# Designing a minibinder against ThiS

The target is ThiS from Verrucomicrobiota, a small sulfur carrier in thiamine biosynthesis. Its binding site combines hydrophobic side chains on strands and loops with several glutamates, a short helical stretch and the C-terminal tail.

Target sequence: MIKITANGETFSIAEALPLPDFLAERGQAPERVIVERNGEALTQSETKAATLAQGDVLEIVRIVAGG

Starting binder, 94 residues: SKEGEAKEVKEKIKEIRKLIRPLIKKAPKLARILQILLAIIEKAKSIQDVIEFQNLFNDLIKAVDQKGELTPEIKELAKKVNKELDILKEIMSR

This is the structural model for those sequences.
């Protein structure tokens, strides 16, 4: 288990959990969000390919609310 | 040429940044999202990266419009951003 922070909340997750899987657990799709990982903005390609690591700090921002 | 193409890409990304910065001032509620989008376009290496960026940007503009917050100034800047993104895609397709 590793620990990460997403939008200020701490999570204990499986090692090497893919970022898309983490987003899916939160009801988000990579094409509907912008992710900043450890202060670095990720492209959608990077978001789809990313694997979470111990101590990662994510900011996940939705572009469209509803609709 | 390949050297000229790489230079053209960098110049277009600079033009896109110059158009997005005033959007931040005119739509301060969107400053965080637009700052992240600026960082994303700076990293674009392929046509697909630009297509995905353009989709995100236009989804944002659509959301602003749906809230009734799309001023003529924001609309005009968004049109210019899309024009430069279209040119960037053309450059990358050569």
């Amino acid at each position: 288990m590793i620990k990460i922070t997403a939008n200020g909340e701490t999570f204990s997750i499986a090692e090497a959990l893919p970022l898309p899987d983490f987003l899916a657990e939160r009801g988000q799709a990579p094409e509907r969000v912008i992710v900043e990982r450890n202060g670095e903005a990720l492209t959608q390609s990077e978001t789809k390919a990313a694997t979470l690591a111990q101590g990662d700090v994510l900011e996940i921002v939705r572009i469209v609310a509803g609709g | 040429s390949k050297e000229g193409e790489a230079k053209e890409v960098k110049e277009k990304i600079k033009e896109i940044r110059k158009l997005i910065r005033p959007l931040i001032k005119k739509a301060p509620k969107l400053a965080r999202i637009l700052q992240i989008l600026l960082a994303i376009i700076e990293k674009a290496k392929s046509i697909q990266d630009v297509i995905e960026f353009q989709n995100l940007f236009n989804d944002l503009i659509k959301a602003v419009d749906q809230k009734g917050e799309l001023t003529p100034e924001i609309k005009e800047l968004a049109k210019k951003v899309n024009k430069e993104l279209d040119i960037l895609k053309e450059i990358m397709s050569r």

Every structure and binding outcome here is computed rather than measured.

The binder initially meets the target with its second and third helices. On helix 2, I33, I36, L37 and I40 cover target V61, I34, L42 and T43, while binder R32 and K43 pair with glutamates. On helix 3, E52, L56 and L60 reach target Q44, S45 and I63. Each variant applies one or more swaps to the incumbent, the best binder so far.

## Variant 1

Problem: Is D59N a predicted upgrade?

Solution: Yes, an upgrade, and it is carried forward. On helix 3, the aspartate grazes target I63 and V64, while the asparagine grazes E31 and I63. Neither makes a firm contact, so the benefit may come from removing a negative charge near target E31.

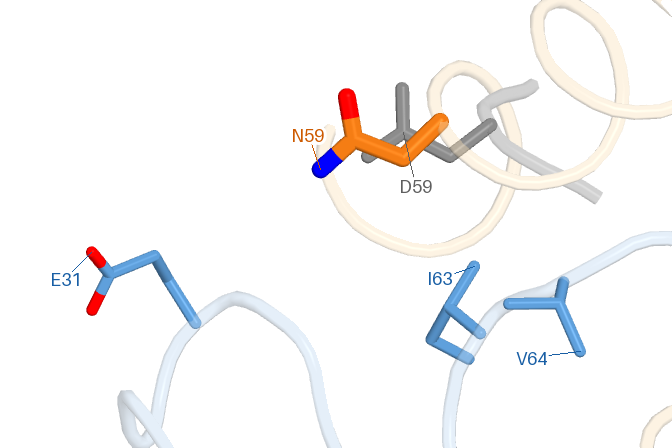
D59N with target E31, I63 and V64, showing the old side chain in gray, the new one in orange and target residues in blue. Here and below, any dashes link polar atoms that lie close in one sampled model; only those that persist from model to model count as bonds in the text.

## Variant 2

Problem: Imagine a binder that differs from the incumbent only by L60A. How would its predicted affinity compare?

Solution: Lower, so L60 stays. This helix 3 leucine rests against target I63, which alanine scarcely reaches. Although binder L37 gains contact with target I34, the binder loses packing at I40, L56 and A63. The leucine's bulk probably helps seat both helices.

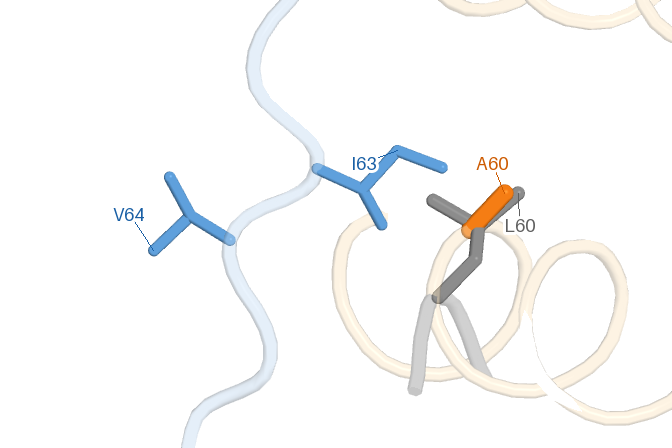
L60A with target I63 and V64.

## Variant 3

Problem: What is the verdict on E8V: tighter, looser or the same predicted binding?

Solution: About the same, and the incumbent stands. Neither side chain at this helix 1 position keeps contact with the target, which likely explains the indifference.

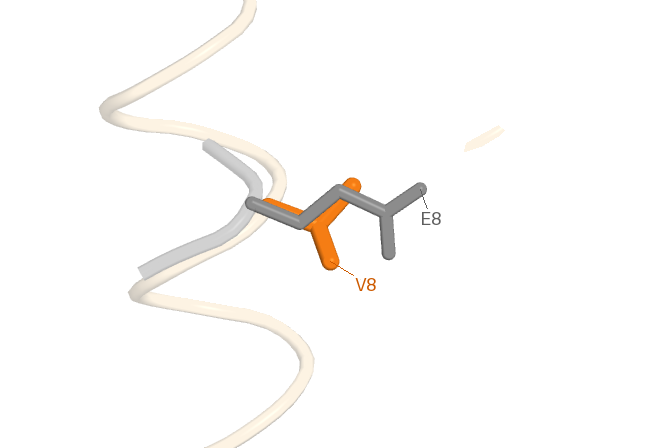
E8V, with no target residue near enough to draw.

## Variant 4

Problem: Would one anticipate the E52D variant to bind less well than the incumbent?

Solution: No, better binding is predicted, and D52 is adopted. On helix 3, the glutamate lies against target Q44, hydrogen-bonds to S45 and forms a salt bridge with K48. Aspartate, one carbon shorter, keeps only the Q44 contact, and binder L56 loses its own contact with that residue. These losses do not explain the gain.

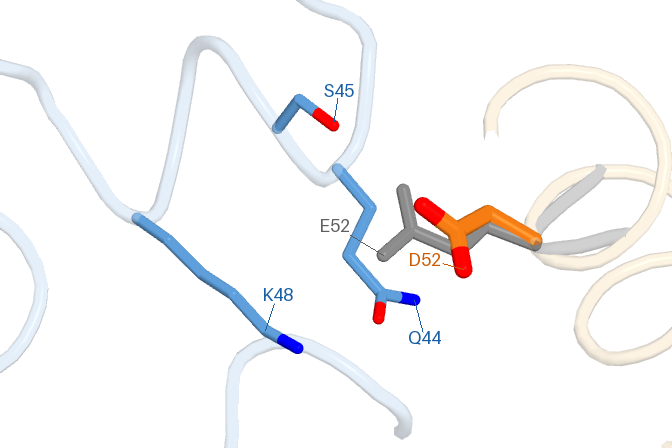
E52D with target Q44, S45 and K48.

## Variant 5

Problem: With Q35K, is modelled binding increased, decreased or unchanged?

Solution: Essentially unchanged, so Q35 stays. Neither residue at this helix 2 position steadily engages the target. Binder R32 and K43 pick up contacts with target V61 and T43, respectively, to no evident benefit.

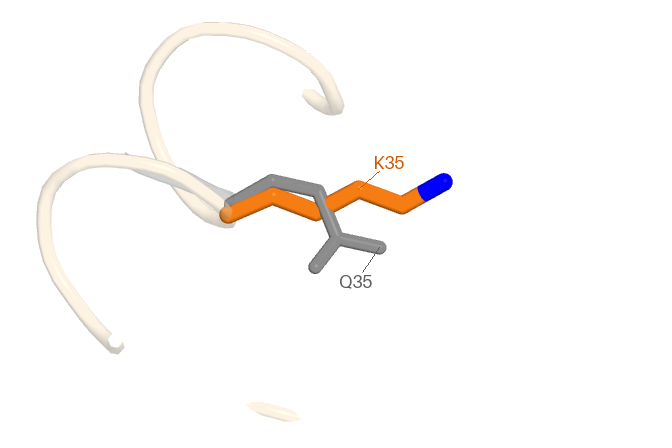
Q35K, with no target residue near enough to draw.

## Variant 6

Problem: Which word fits the predicted binding of L30Y+D49S: stronger or weaker?

Solution: Weaker, by a wide margin, and both swaps are dropped. In the incumbent, L30 on helix 2 leans on target A65, and D49 on helix 3 brushes target T43 and S45. The variant cannot be placed reliably on the target, so its contacts are unknown, and neither swap can be blamed alone.

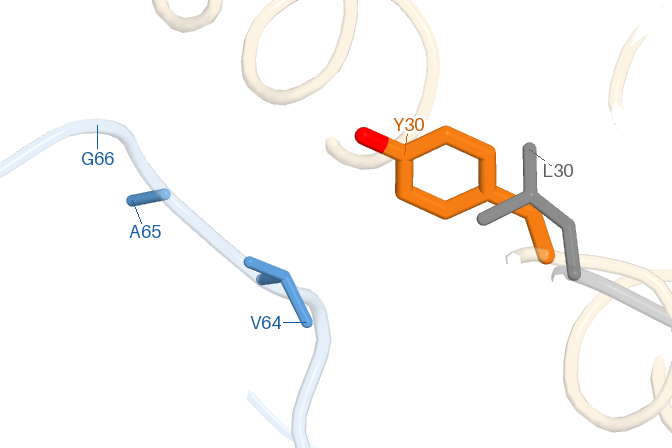
L30Y with target V64, A65 and G66.

## Variant 7

Problem: Is L56F+N59W an upgrade in predicted binding?

Solution: No, more of a sidegrade, and it is not kept. On helix 3, F56 retains the leucine's contacts with target I34 and I63 and adds V33. W59 presses against target R32 and I63, where asparagine only skims E31 and I63. The aromatic pair touches more of the target without a net advantage.

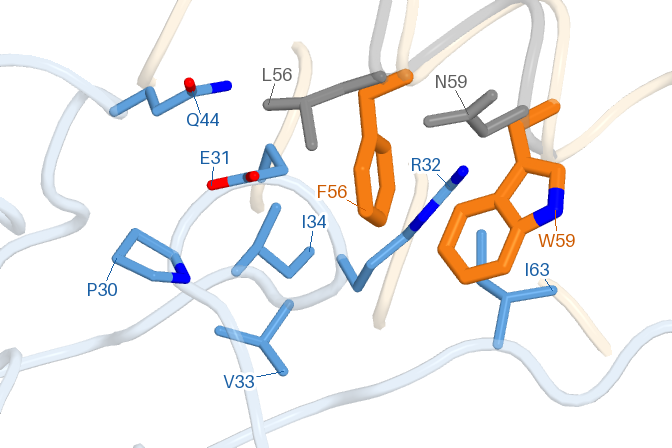
L56F+N59W with target residues including E31, R32, V33, I34 and I63.

## Variant 8

Problem: Suppose the incumbent changes only by R32H+I33L. How would its computed affinity compare?

Solution: Lower, so both helix 2 swaps are discarded. Binder R32 forms salt bridges with target E36 and E59, whereas histidine only brushes E36 and V61. Binder I33 contacts target I34 and V61, whereas leucine keeps just V61, with binder L37 now reaching I34. Altered packing or a poorly fitting histidine could be responsible, but the pair does not isolate a cause.

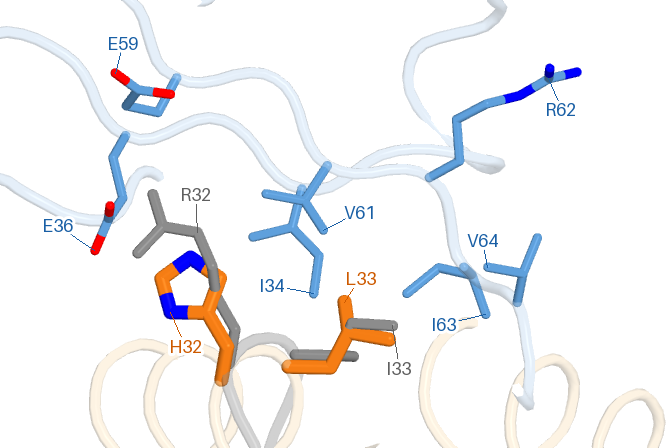
R32H+I33L with target residues including I34, E36, E59 and V61.

## Variant 9

Problem: What is the verdict on N59M+E69N: tighter, looser or the same in the model?

Solution: Tighter predicted binding, and both swaps join the incumbent. M59 settles against target R32 and I63, replacing the asparagine's glancing contacts. In a binder loop, E69 grazes target A65, while N69 has no lasting partner. Flexible, nonpolar methionine plausibly suits the isoleucine and the arginine's hydrocarbon stem, though the credit belongs to the pair.

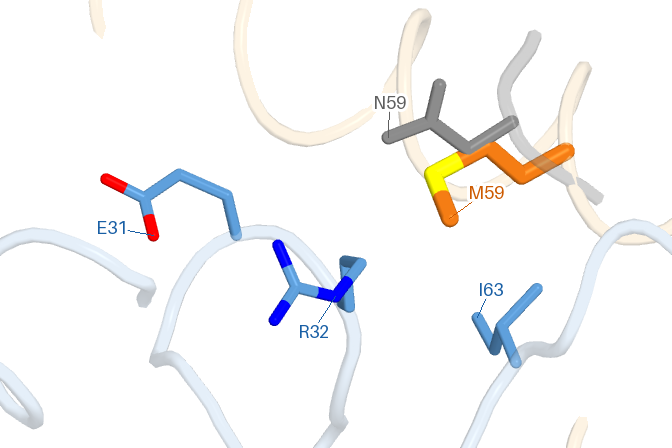
N59M with target E31, R32 and I63.

## Variant 10

Problem: Would one expect D52T to bind less well than the incumbent?

Solution: Yes, much weaker binding is expected, and D52 stays. Both residues sit against target Q44, so the contacts do not account for the drop. Threonine removes the negative charge and branches close to the backbone, which helices tend to disfavor. Either change could matter.

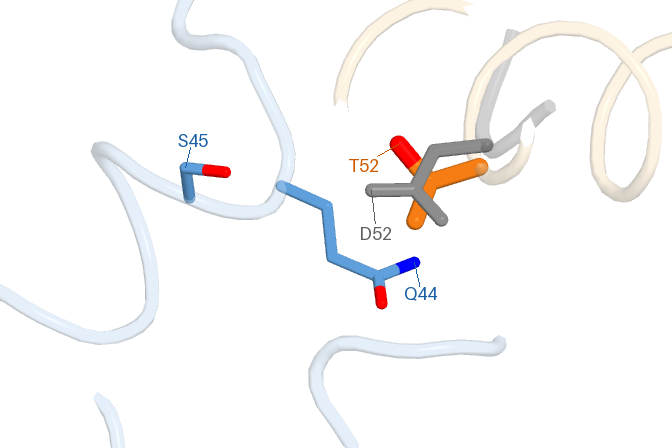
D52T with target Q44 and S45.

## Variant 11

Problem: Does R32Q leave predicted binding increased, decreased or unchanged?

Solution: Roughly unchanged, and the incumbent keeps R32. Its salt bridge with target E59 gives way to a faint contact between glutamine and target V61. That bridge appears dispensable, perhaps because water competes well for charges at the edge of an interface.

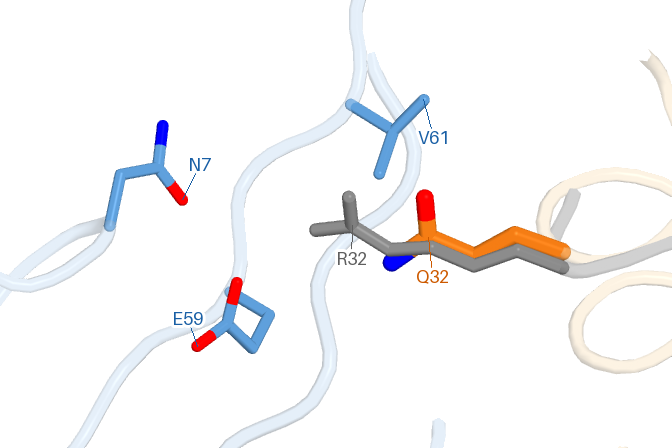
R32Q with target N7, E59 and V61.

## Variant 12

Problem: Which word suits the modelled binding of D52H: stronger or weaker?

Solution: Far weaker, so aspartate remains. Histidine keeps the contact with target Q44, lies against E31 and hydrogen-bonds to the backbone of P30 and E31. Binder D49 gains a hydrogen bond to target S45, but binder I40 loses target L42. The new bonds may come at the cost of a shifted fit. Since threonine also fares badly and glutamate trails aspartate, this position seems to favor a short acid.

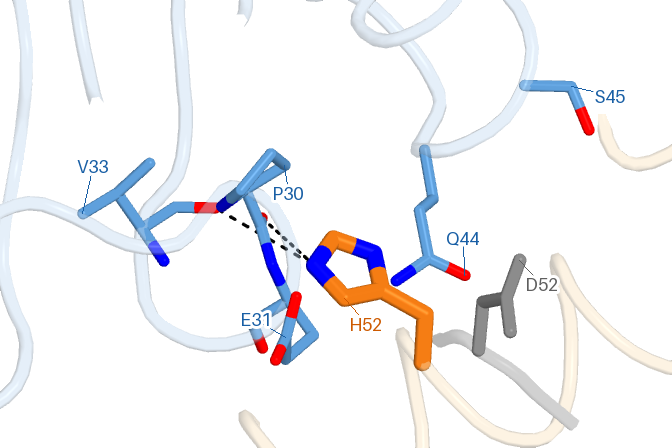
D52H with target P30, E31, V33, Q44 and S45.

## Variant 13

Problem: Is Q66N a predicted upgrade?

Solution: No, a sidegrade, and Q66 stays. On helix 3, glutamine skims target A65 and G66, and asparagine skims these plus G67. The tail's tiny residues probably offer either amide little to hold.

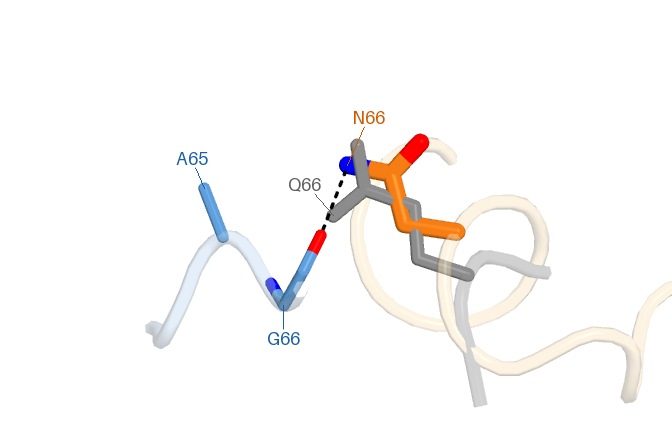
Q66N with target A65 and G66.

## Variant 14

Problem: Imagine the incumbent with R32Q+Q35K. How would its predicted affinity compare?

Solution: It is comparable, and neither swap is kept. Binder position 32 again trades a salt bridge with target E59 for a light touch on V61, and position 35 still lacks a steady partner. Two swaps that make little difference separately also make little together.

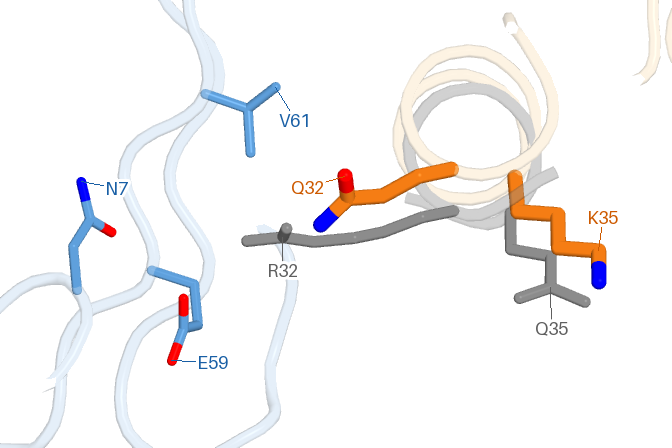
R32Q+Q35K with target N7, E59 and V61.

## Variant 15

Problem: What is the call on K43I: tighter, looser or the same computed binding?

Solution: Looser, so K43 stays. This helix 2 lysine forms salt bridges with target E40 and E46, hydrogen-bonds to the A41 backbone and lies along T43. Isoleucine keeps only the T43 contact, and binder I40 loses target L42 and T43. The charged tip likely anchors this end of the helix and supports the packing beside it.

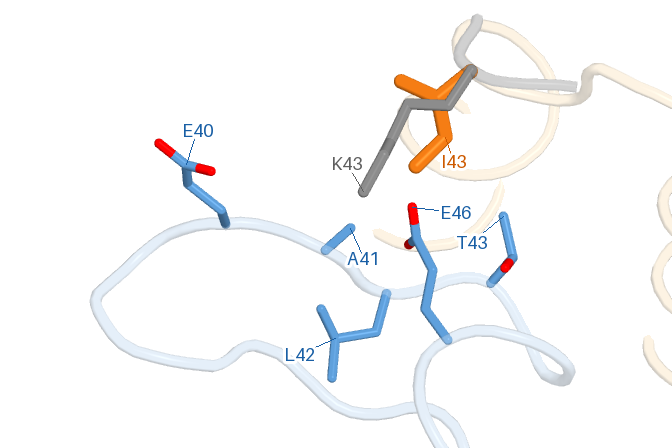
K43I with target E40, A41, L42, T43 and E46.

## Variant 16

Problem: Would one anticipate I40K to bind less well than the incumbent?

Solution: Yes, far weaker binding is predicted, and I40 stays. This helix 2 isoleucine nestles among target I34, L42 and T43. With lysine, no dependable arrangement of the complex emerges, plausibly because burying a charge in this largely nonpolar patch is costly.

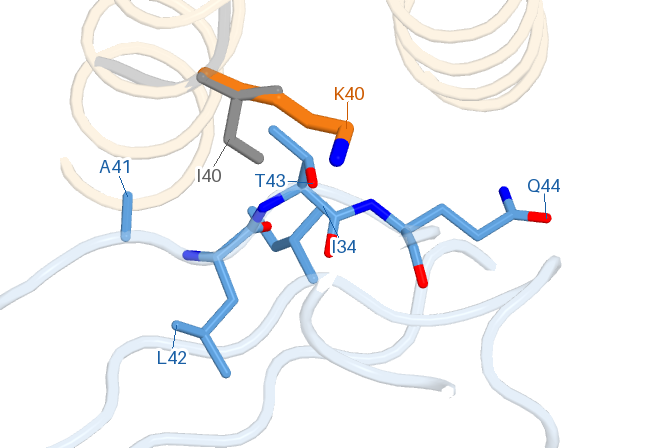
I40K, overlaid on the incumbent's pose, with target I34, A41, L42, T43 and Q44.

## The resulting design

The best design is variant 9, which carries E52D+D59M+E69N relative to the start, with position 59 passing through asparagine. It is predicted to bind far better than the starting binder, and its interface is modelled with confidence.

Final sequence: SKEGEAKEVKEKIKEIRKLIRPLIKKAPKLARILQILLAIIEKAKSIQDVIDFQNLFNMLIKAVDQKGNLTPEIKELAKKVNKELDILKEIMSR

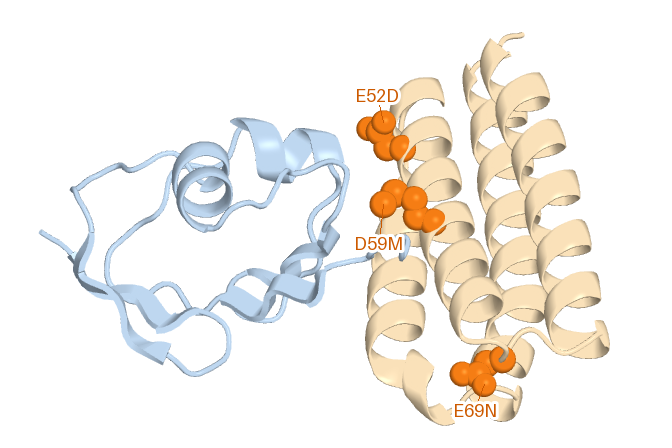
The final complex, with the target in pale blue, the binder in pale orange and side chains that differ from the start as orange spheres.

## What this target wants

The predictions favor a nonpolar face spread across two helices. On helix 2, binder I33, I36 and I40 surround target I34, with I40 also reaching L42 and T43. On helix 3, binder L56, M59 and L60 gather around target I63. Binder position 59 does better with neutral asparagine than with aspartate, and better again with methionine when E69N accompanies it.

Among the binder's polar residues, the predictions favor a short acid at 52, beside target Q44, and lysine at 43, facing target E40 and E46. Binder position 32 accepts glutamine in place of arginine, and the swaps tried at 8, 35 and 66 matter little.

They argue against a positive charge at binder position 40, shrinking L60 to alanine, isoleucine at 43, and threonine or histidine at 52. The pairs L30Y+D49S and R32H+I33L are also disfavored, while placing aromatics at both 56 and 59 brings no predicted gain.